# Variants of a minibinder against Gene 22 protein

The target is Gene 22 protein, with the sequence: MARMPRVQAVAAPILRSDPRLEGVTVTTWVPDVDFREFPMINLRRIGGTRNPNAPTLHTLPVVEMTAYTRDGLIETEELYETALEVLYDAVENGTQTPAGYLTSIFETMGATQFSSLYQDSWRIQGLIRLGVRRPRTTL

The starting minibinder is: SDTPEDRRLASNWMAHKQAEFRLAREYASAGGDPRLFRRYMQRLWDRAAALPDDASRNRFMRRAMRDLDQAVRALRRRAARRSGRGGQ

Predicted starting complex, target first:
Amino acid sequence: MARMPRVQAVAAPILRSDPRLEGVTVTTWVPDVDFREFPMINLRRIGGTRNPNAPTLHTLPVVEMTAYTRDGLIETEELYETALEVLYDAVENGTQTPAGYLTSIFETMGATQFSSLYQDSWRIQGLIRLGVRRPRTTL
Amino acid sequence: SDTPEDRRLASNWMAHKQAEFRLAREYASAGGDPRLFRRYMQRLWDRAAALPDDASRNRFMRRAMRDLDQAVRALRRRAARRSGRGGQ
Repeated sequence: MARMPRVQAVAAPILRSDPRLEGVTVTTWVPDVDFREFPMINLRRIGGTRNPNAPTLHTLPVVEMTAYTRDGLIETEELYETALEVLYDAVENGTQTPAGYLTSIFETMGATQFSSLYQDSWRIQGLIRLGVRRPRTTL
Repeated sequence: SDTPEDRRLASNWMAHKQAEFRLAREYASAGGDPRLFRRYMQRLWDRAAALPDDASRNRFMRRAMRDLDQAVRALRRRAARRSGRGGQ
């Protein structure tokens, strides 16, 4: 049985492919200050478990999602909310990716402002639990 | 769903983020390079993410933040000696 996919390998393509996020750089690590492209969404797994009822089939990782813009706080909040909408829609629609798909979404911590460590942008972060499964098996 | 485990994870995350923010400011104020601090924190978060469960991740981060706090204090002492405070 194949290893369970990384949540970023499922969520990042979903965010990268949605027209509502056209022109947004989606990363799974934050580039050094000299190489940052804004607007940006970053995804980092910070926790979560396997589903105890199906530990080899379904995982429940918790992802730190961060929105960055140079445009302002409101614009950064809107970027974060747009990314959430994309993820909610992907769960509802069962959007497939080569790495798998999202089965559920829950905001463990709602959008929170943190200062950028470099003072180069506005920054909105939150925690989201994303259910993950491998790609559906074809017949 | 809003479970006690999710609330504990969020609480631990918030505490670690608040400490990270405070230490980043103290490190920079002591003359530290913000790029090095961020790369170090990125590596810590990556190492934590590789651990098998949330309890192990939290224990790792608590220790890492304590060790980092001690290192930042040492840096601040060296900076104070260079400025002539307590180091003359």

Every structure and binding outcome here is predicted by computation, and none has been measured.

1. The first variant combines A49Q in binder helix 2 with D54Y in helix 3, and it is about level with the start in silico. Ala49 only grazes target Arg45, whereas Gln49 rests against target Arg44. Tyr54 gives up the hydrogen bond from Asp54 to the target's Gly48 backbone. A gain and a loss may be cancelling, and the start remains the working design.

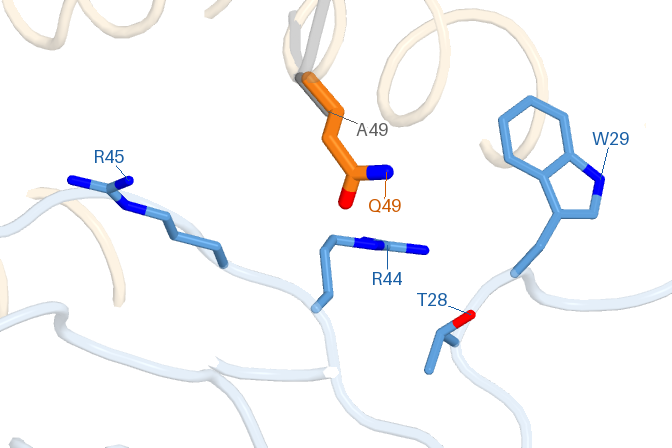
A49Q near target Trp29, Arg44 and Arg45, with the old binder laid onto the new pose, the old side chain gray, the new one orange and target residues blue. Dashes in these pictures mark polar contacts in a single prediction; the discussion ignores those that don't recur across predictions.

2. With D2Y in the binder's N-terminal loop and A10Y in helix 1, predicted binding is weaker. Asp2 normally lies against target Phe106, and Ala10 against target Met109. The variant cannot be placed reliably on the target. A tyrosine may be too bulky for the alanine's space, but the two changes cannot be judged separately.

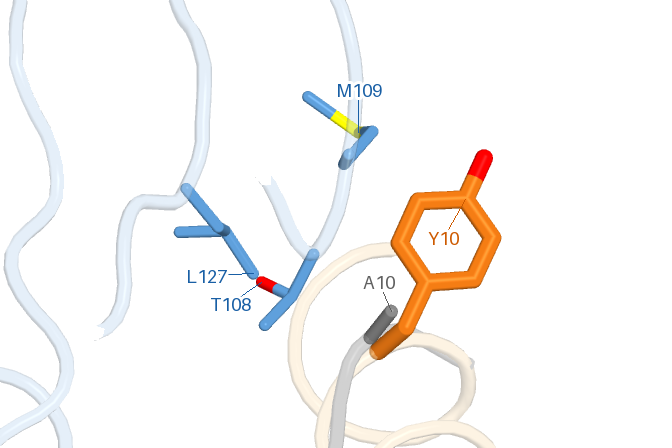
A10Y beside target Thr108, Met109 and Leu127.

3. W45Q, in helix 2, leaves predicted binding essentially unchanged and is not kept. The tryptophan ring leans on target Arg44, which glutamine hardly reaches, while binder Lys17 gains a hydrogen bond to target Gln125. The ring contact appears dispensable here.

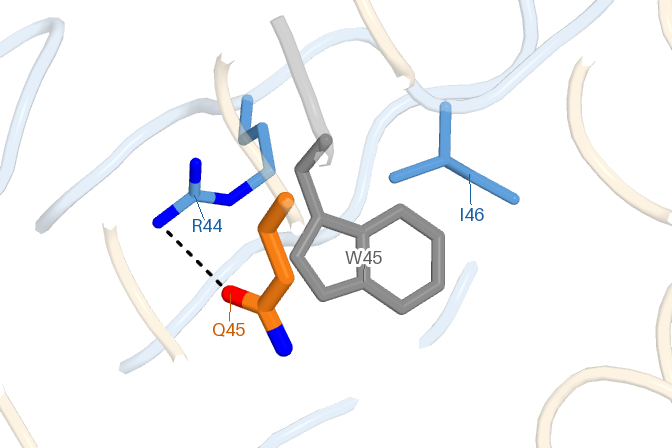
W45Q with target Arg44 and Ile46.

4. Pairing S1E at the N-terminus with A24F in helix 1 gives a near tie by the score. Residue 1 gains a backbone hydrogen bond to target Arg129, and Phe24 settles against target Leu117, which alanine only brushes. Binder Pro34, however, loses its packing against target Tyr118. The new contacts bring no net benefit, so neither change is adopted.

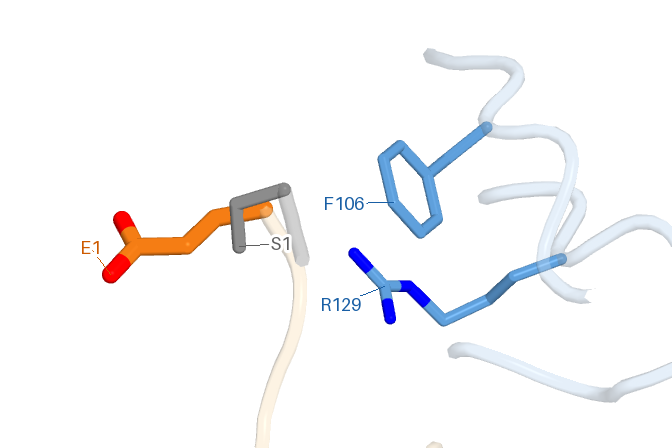
S1E near target Phe106 and Arg129.

5. The helix 1 change W13M underperforms in silico. Trp13 touches target Ile46, Glu64, Met109, Phe114, Gln125 and Leu127, and it hydrogen-bonds to Glu64. With methionine there is no dependable model of the complex. A thin, flexible thioether probably cannot cover this largely hydrophobic patch as the indole does, and it has no side-chain donor for the glutamate.

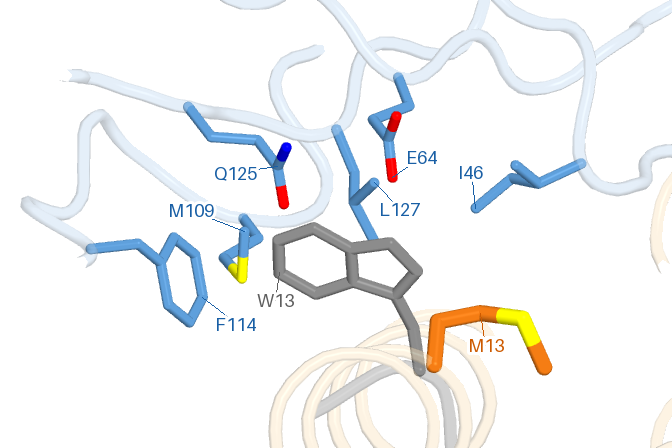
W13M among target Ile46, Glu64, Met109, Phe114, Gln125 and Leu127.

6. D2L, in the N-terminal loop, outperforms the start in silico. Aspartate contacts only Phe106 on the target, while leucine spans both Phe106 and Thr108. A nonpolar side chain plausibly suits the aromatic ring and threonine methyl of this strand better than a carboxylate, which is costly to strip of water. This variant becomes the working design.

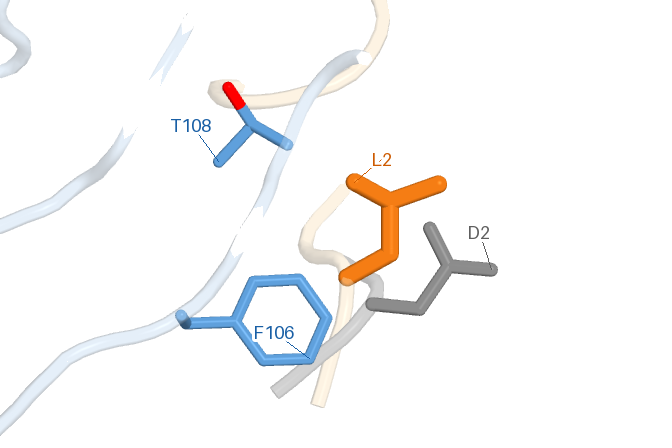
D2L beside target Phe106 and Thr108.

7. Q42R, in helix 2, is inferior to the working design by the score. Arginine keeps both the glutamine's packing against target Val30 and its hydrogen bond to that residue's backbone, so the local contacts do not explain the result. Binder Arg38 does lose its packing with target Arg36, which may reflect crowding of positive charges.

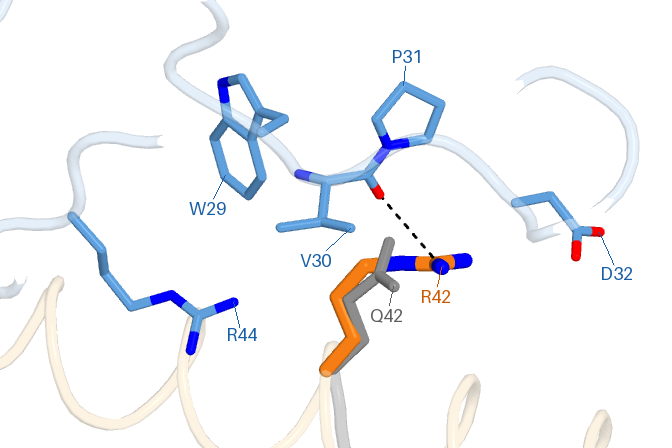
Q42R with target Trp29, Val30, Asp32 and Arg44.

8. Predicted binding is far weaker with L9K in helix 1. Leu9 sits on a nonpolar strand surface formed by target Ile46, Gly47 and Val62, and the lysine variant finds no convincing docked position. The likely problem is burying a charge where nothing can pair with it.

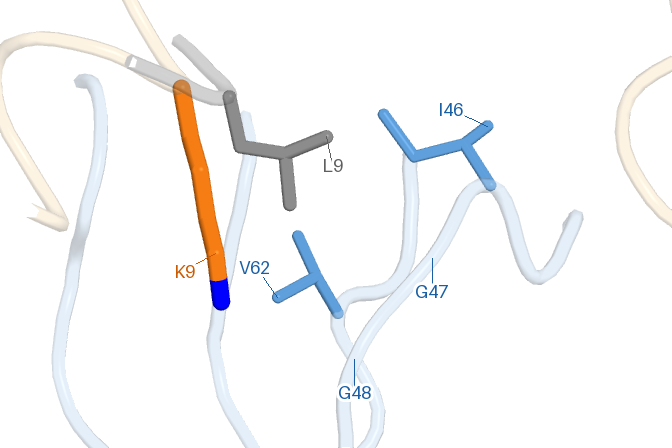
L9K near target Ile46, Gly47 and Val62.

9. Shortening the binder's loop residue with L2V gives a variant that underperforms in silico. Valine still meets target Phe106 but no longer reaches Thr108. Contacts also shift farther away, including loss of the salt bridge from binder Asp46 to target Arg44. Reach seems to matter as well as hydrophobicity, and Leu2 stays.

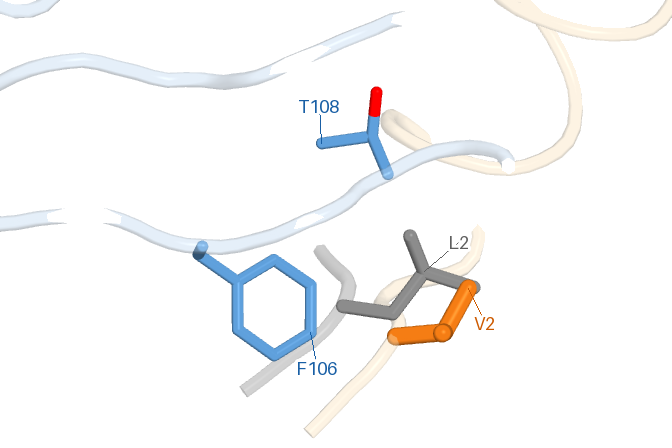
L2V with target Phe106 and Thr108.

10. F37G, in helix 2, is far inferior by the score. Phe37 makes only glancing contact with target Leu117, yet the glycine variant cannot be docked with any confidence. So small a contact hardly explains so large an effect. More likely, removing the ring and putting a flexible glycine in a helix unsettles the binder's own fold.

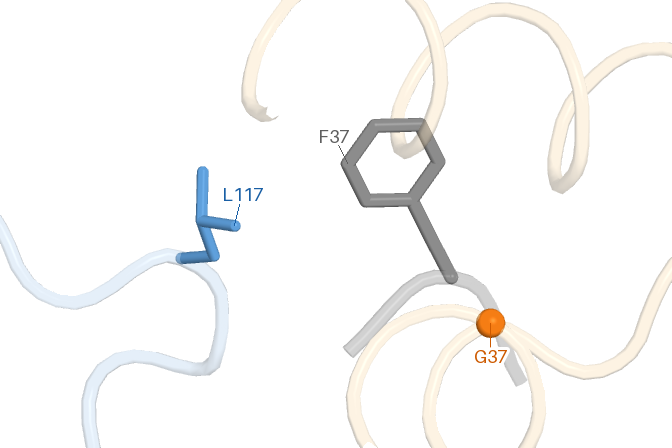
F37G beside target Leu117.

11. R57M, in helix 3, weakens predicted binding. Arg57 lies close to the like-charged target Arg45, but it also hydrogen-bonds to the backbone of target Ile46 and rests on Gly47. Methionine offers only packing against Ile46, and binder Leu9 loses touch with target Gly47. The backbone bond may be worth more than relief from the repulsion.

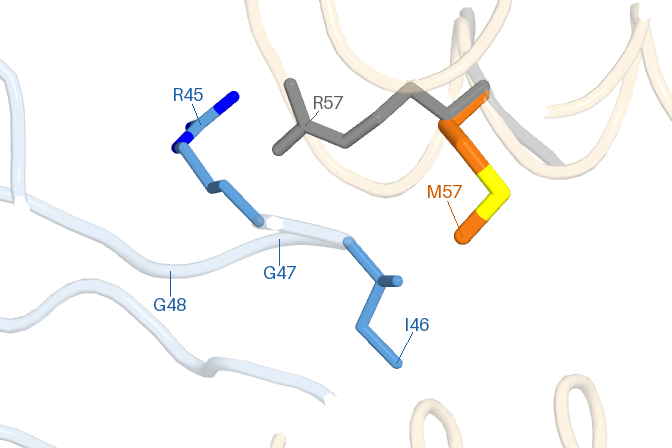
R57M along target Arg45, Ile46, Gly47 and Gly48.

12. Also in helix 3, D54R underperforms the working design in silico. Asp54 touches target Gly47 and hydrogen-bonds to the Gly48 backbone, whereas arginine holds no stable contact. Binder Met14, Asp46 and Arg57 also lose interactions with target Met109, Arg44 and Ile46, respectively. Since the earlier Tyr54 variant loses the Gly48 bond at no net cost, the added positive charge may be the larger problem.

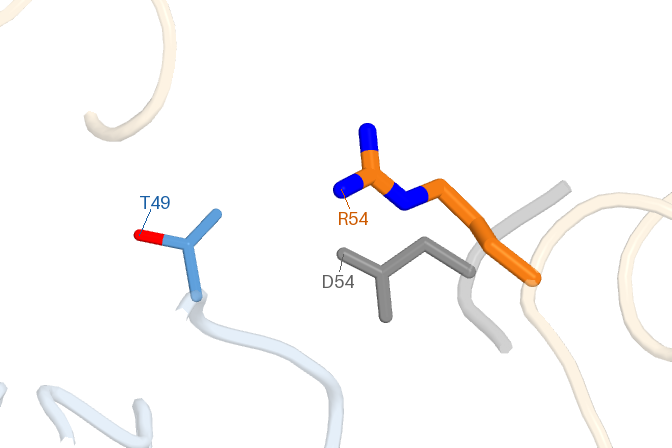
D54R near target Thr49, with the old binder laid onto the new pose.

13. The helix 2 variant D46I is inferior by the score. Isoleucine preserves the aspartate's contact with target Trp29 but cannot form its salt bridge to target Arg44. Several packing contacts shift elsewhere too, though the missing charge pair is the simplest explanation.

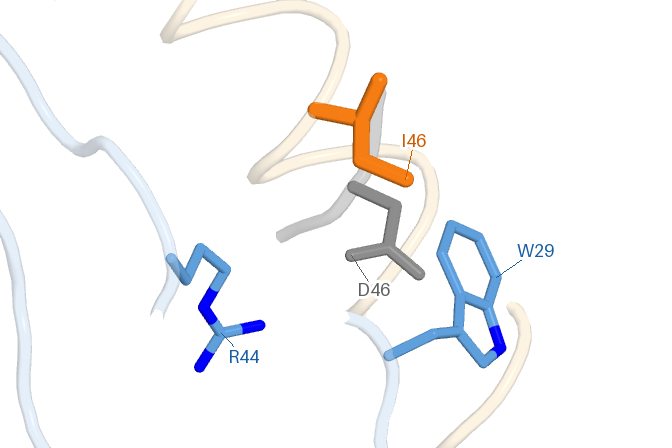
D46I with target Trp29 and Arg44.

14. With R35F, early in helix 2, predicted binding is weaker. Arg35 forms salt bridges to target Asp32 and Asp34, lies against Val33 and Tyr118, and makes a backbone hydrogen bond to that tyrosine. Phenylalanine merely skims Asp32 and Val33. This acidic target loop appears to favor a long, positively charged partner.

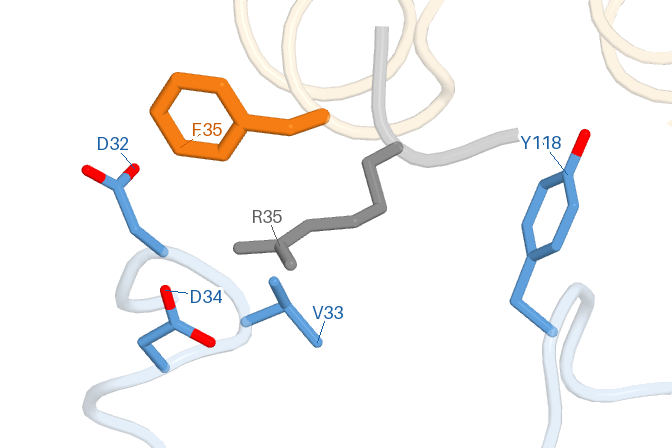
R35F among target Asp32, Val33, Asp34 and Tyr118.

15. Q42I, in the middle of helix 2, underperforms in silico. Isoleucine still touches target Val30 but lacks the amide that hydrogen-bonds to its backbone. Binder Arg35 also loses its salt bridge to target Asp34, and binder Asp54 lets go of target Gly47 and Gly48. The polar contact at position 42 may help seat the binder.

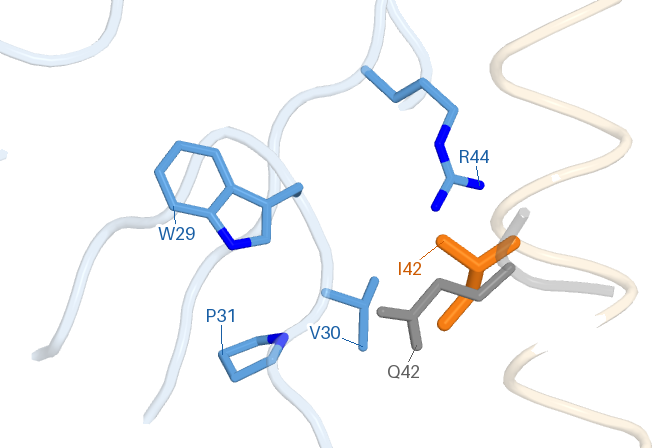
Q42I near target Trp29, Val30 and Arg44.

16. R38D reverses a charge in helix 2, and predicted binding is far stronger. Arg38 presses against target Tyr118 and Arg36, which brings two positive groups together. Asp38 forms a salt bridge with that same Arg36, and binder Arg57 gains a hydrogen bond to the target's Gly48 backbone. Turning a repulsion into an attraction probably accounts for the size of the gain. The change joins D2L in the working design.

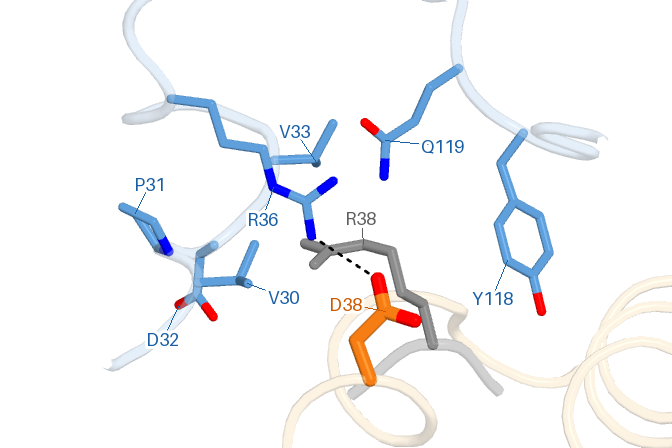
R38D with target Asp32, Val33, Arg36 and Tyr118.

17. Q42N performs about as well as the new working design in silico. Asparagine keeps the packing with target Val30 and gains a hydrogen bond to target Arg44, while giving up the Val30 backbone bond and a contact with Trp29. Taken with the arginine and isoleucine variants, this suggests that the position prefers a neutral amide. Gln42 is retained.

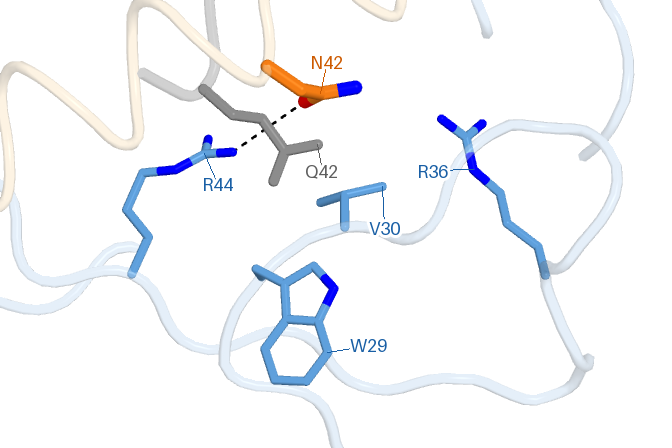
Q42N beside target Trp29, Val30, Arg36 and Arg44.

18. Together, F21E in helix 1 and D54E in helix 3 are superior by the score. Glu21 keeps the phenylalanine's contact with target Phe114 and adds hydrogen bonds to the side chain and backbone of target Ser115. Glu54 loses the bond to target Gly48 and has no lasting partner. Binder Glu20 gains a salt bridge to target Arg123, while binder Lys17 loses both its bridge to target Glu64 and its unfavorable approach to Arg44. The contacts point toward Glu21, but neither change is tested alone, and both are carried forward.

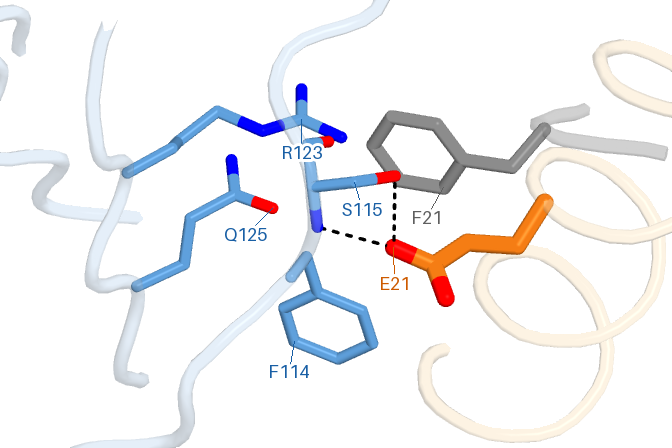
F21E near target Phe114, Ser115, Arg123 and Gln125.

19. E21Y, at the same helix 1 position, gives weaker predicted binding. Tyrosine scarcely meets target Ser115 and loses the glutamate's hydrogen bonds there, along with the Phe114 contact. Nearby charge pairs rearrange, with target Arg123 trading binder Glu20 for Asp38. This target loop seems better served by a carboxylate than by an aromatic ring, and Glu21 stays.

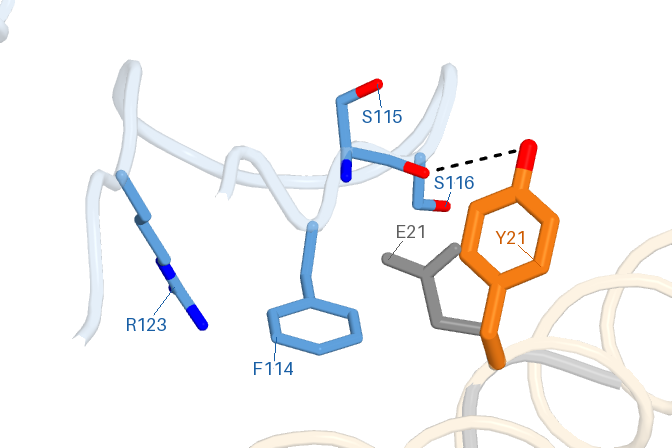
E21Y with target Phe114, Ser115, Ser116 and Arg123.

The best design overall is variant 18, which carries D2L, F21E, R38D and D54E. It far outperforms the start in silico, and its interface is predicted with confidence. Its sequence is: SLTPEDRRLASNWMAHKQAEERLAREYASAGGDPRLFDRYMQRLWDRAAALPDEASRNRFMRRAMRDLDQAVRALRRRAARRSGRGGQ

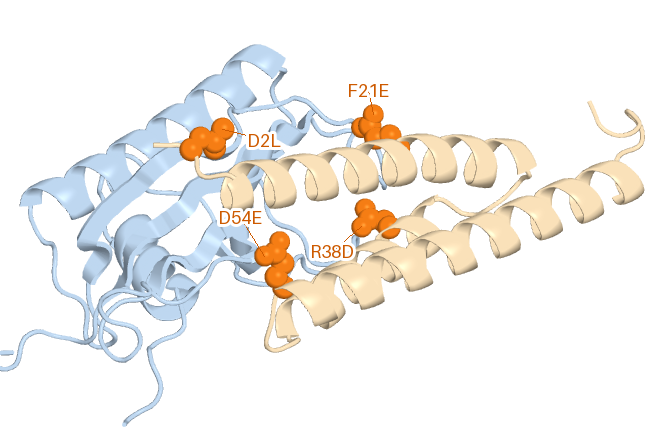
The whole final complex, with the target pale blue, the binder pale orange and the side chains that differ from the start as orange spheres.

The predictions favor a binder that covers the target's strands with hydrophobic side chains. Binder Trp13 is central, lying across target Ile46, Met109, Phe114 and Leu127 while hydrogen-bonding to Glu64. Binder Leu9 covers target Ile46 and Val62, and position 2 does best with a nonpolar residue long enough to reach both target Phe106 and Thr108.

Around that patch, they favor complementary charges and hydrogen bonds. Acidic binder residues at 38 and 46 pair with target Arg36 and Arg44, and binder Arg35 meets the target's acidic loop at Asp34. A neutral amide at 42 suits target Val30, glutamate at 21 suits target Ser115, and arginine at 57 holds the target backbone at Ile46.

The predictions disfavor a positive charge at binder positions 9, 38, 42 or 54, tyrosine at 21, and methionine in place of Trp13. They also disfavor the nonpolar replacements tried at 35, 42, 46 and 57, each of which removes a salt bridge or hydrogen bond. Binder Phe37 is best kept despite its slight contact with the target, probably because it supports the fold that presents the other side chains.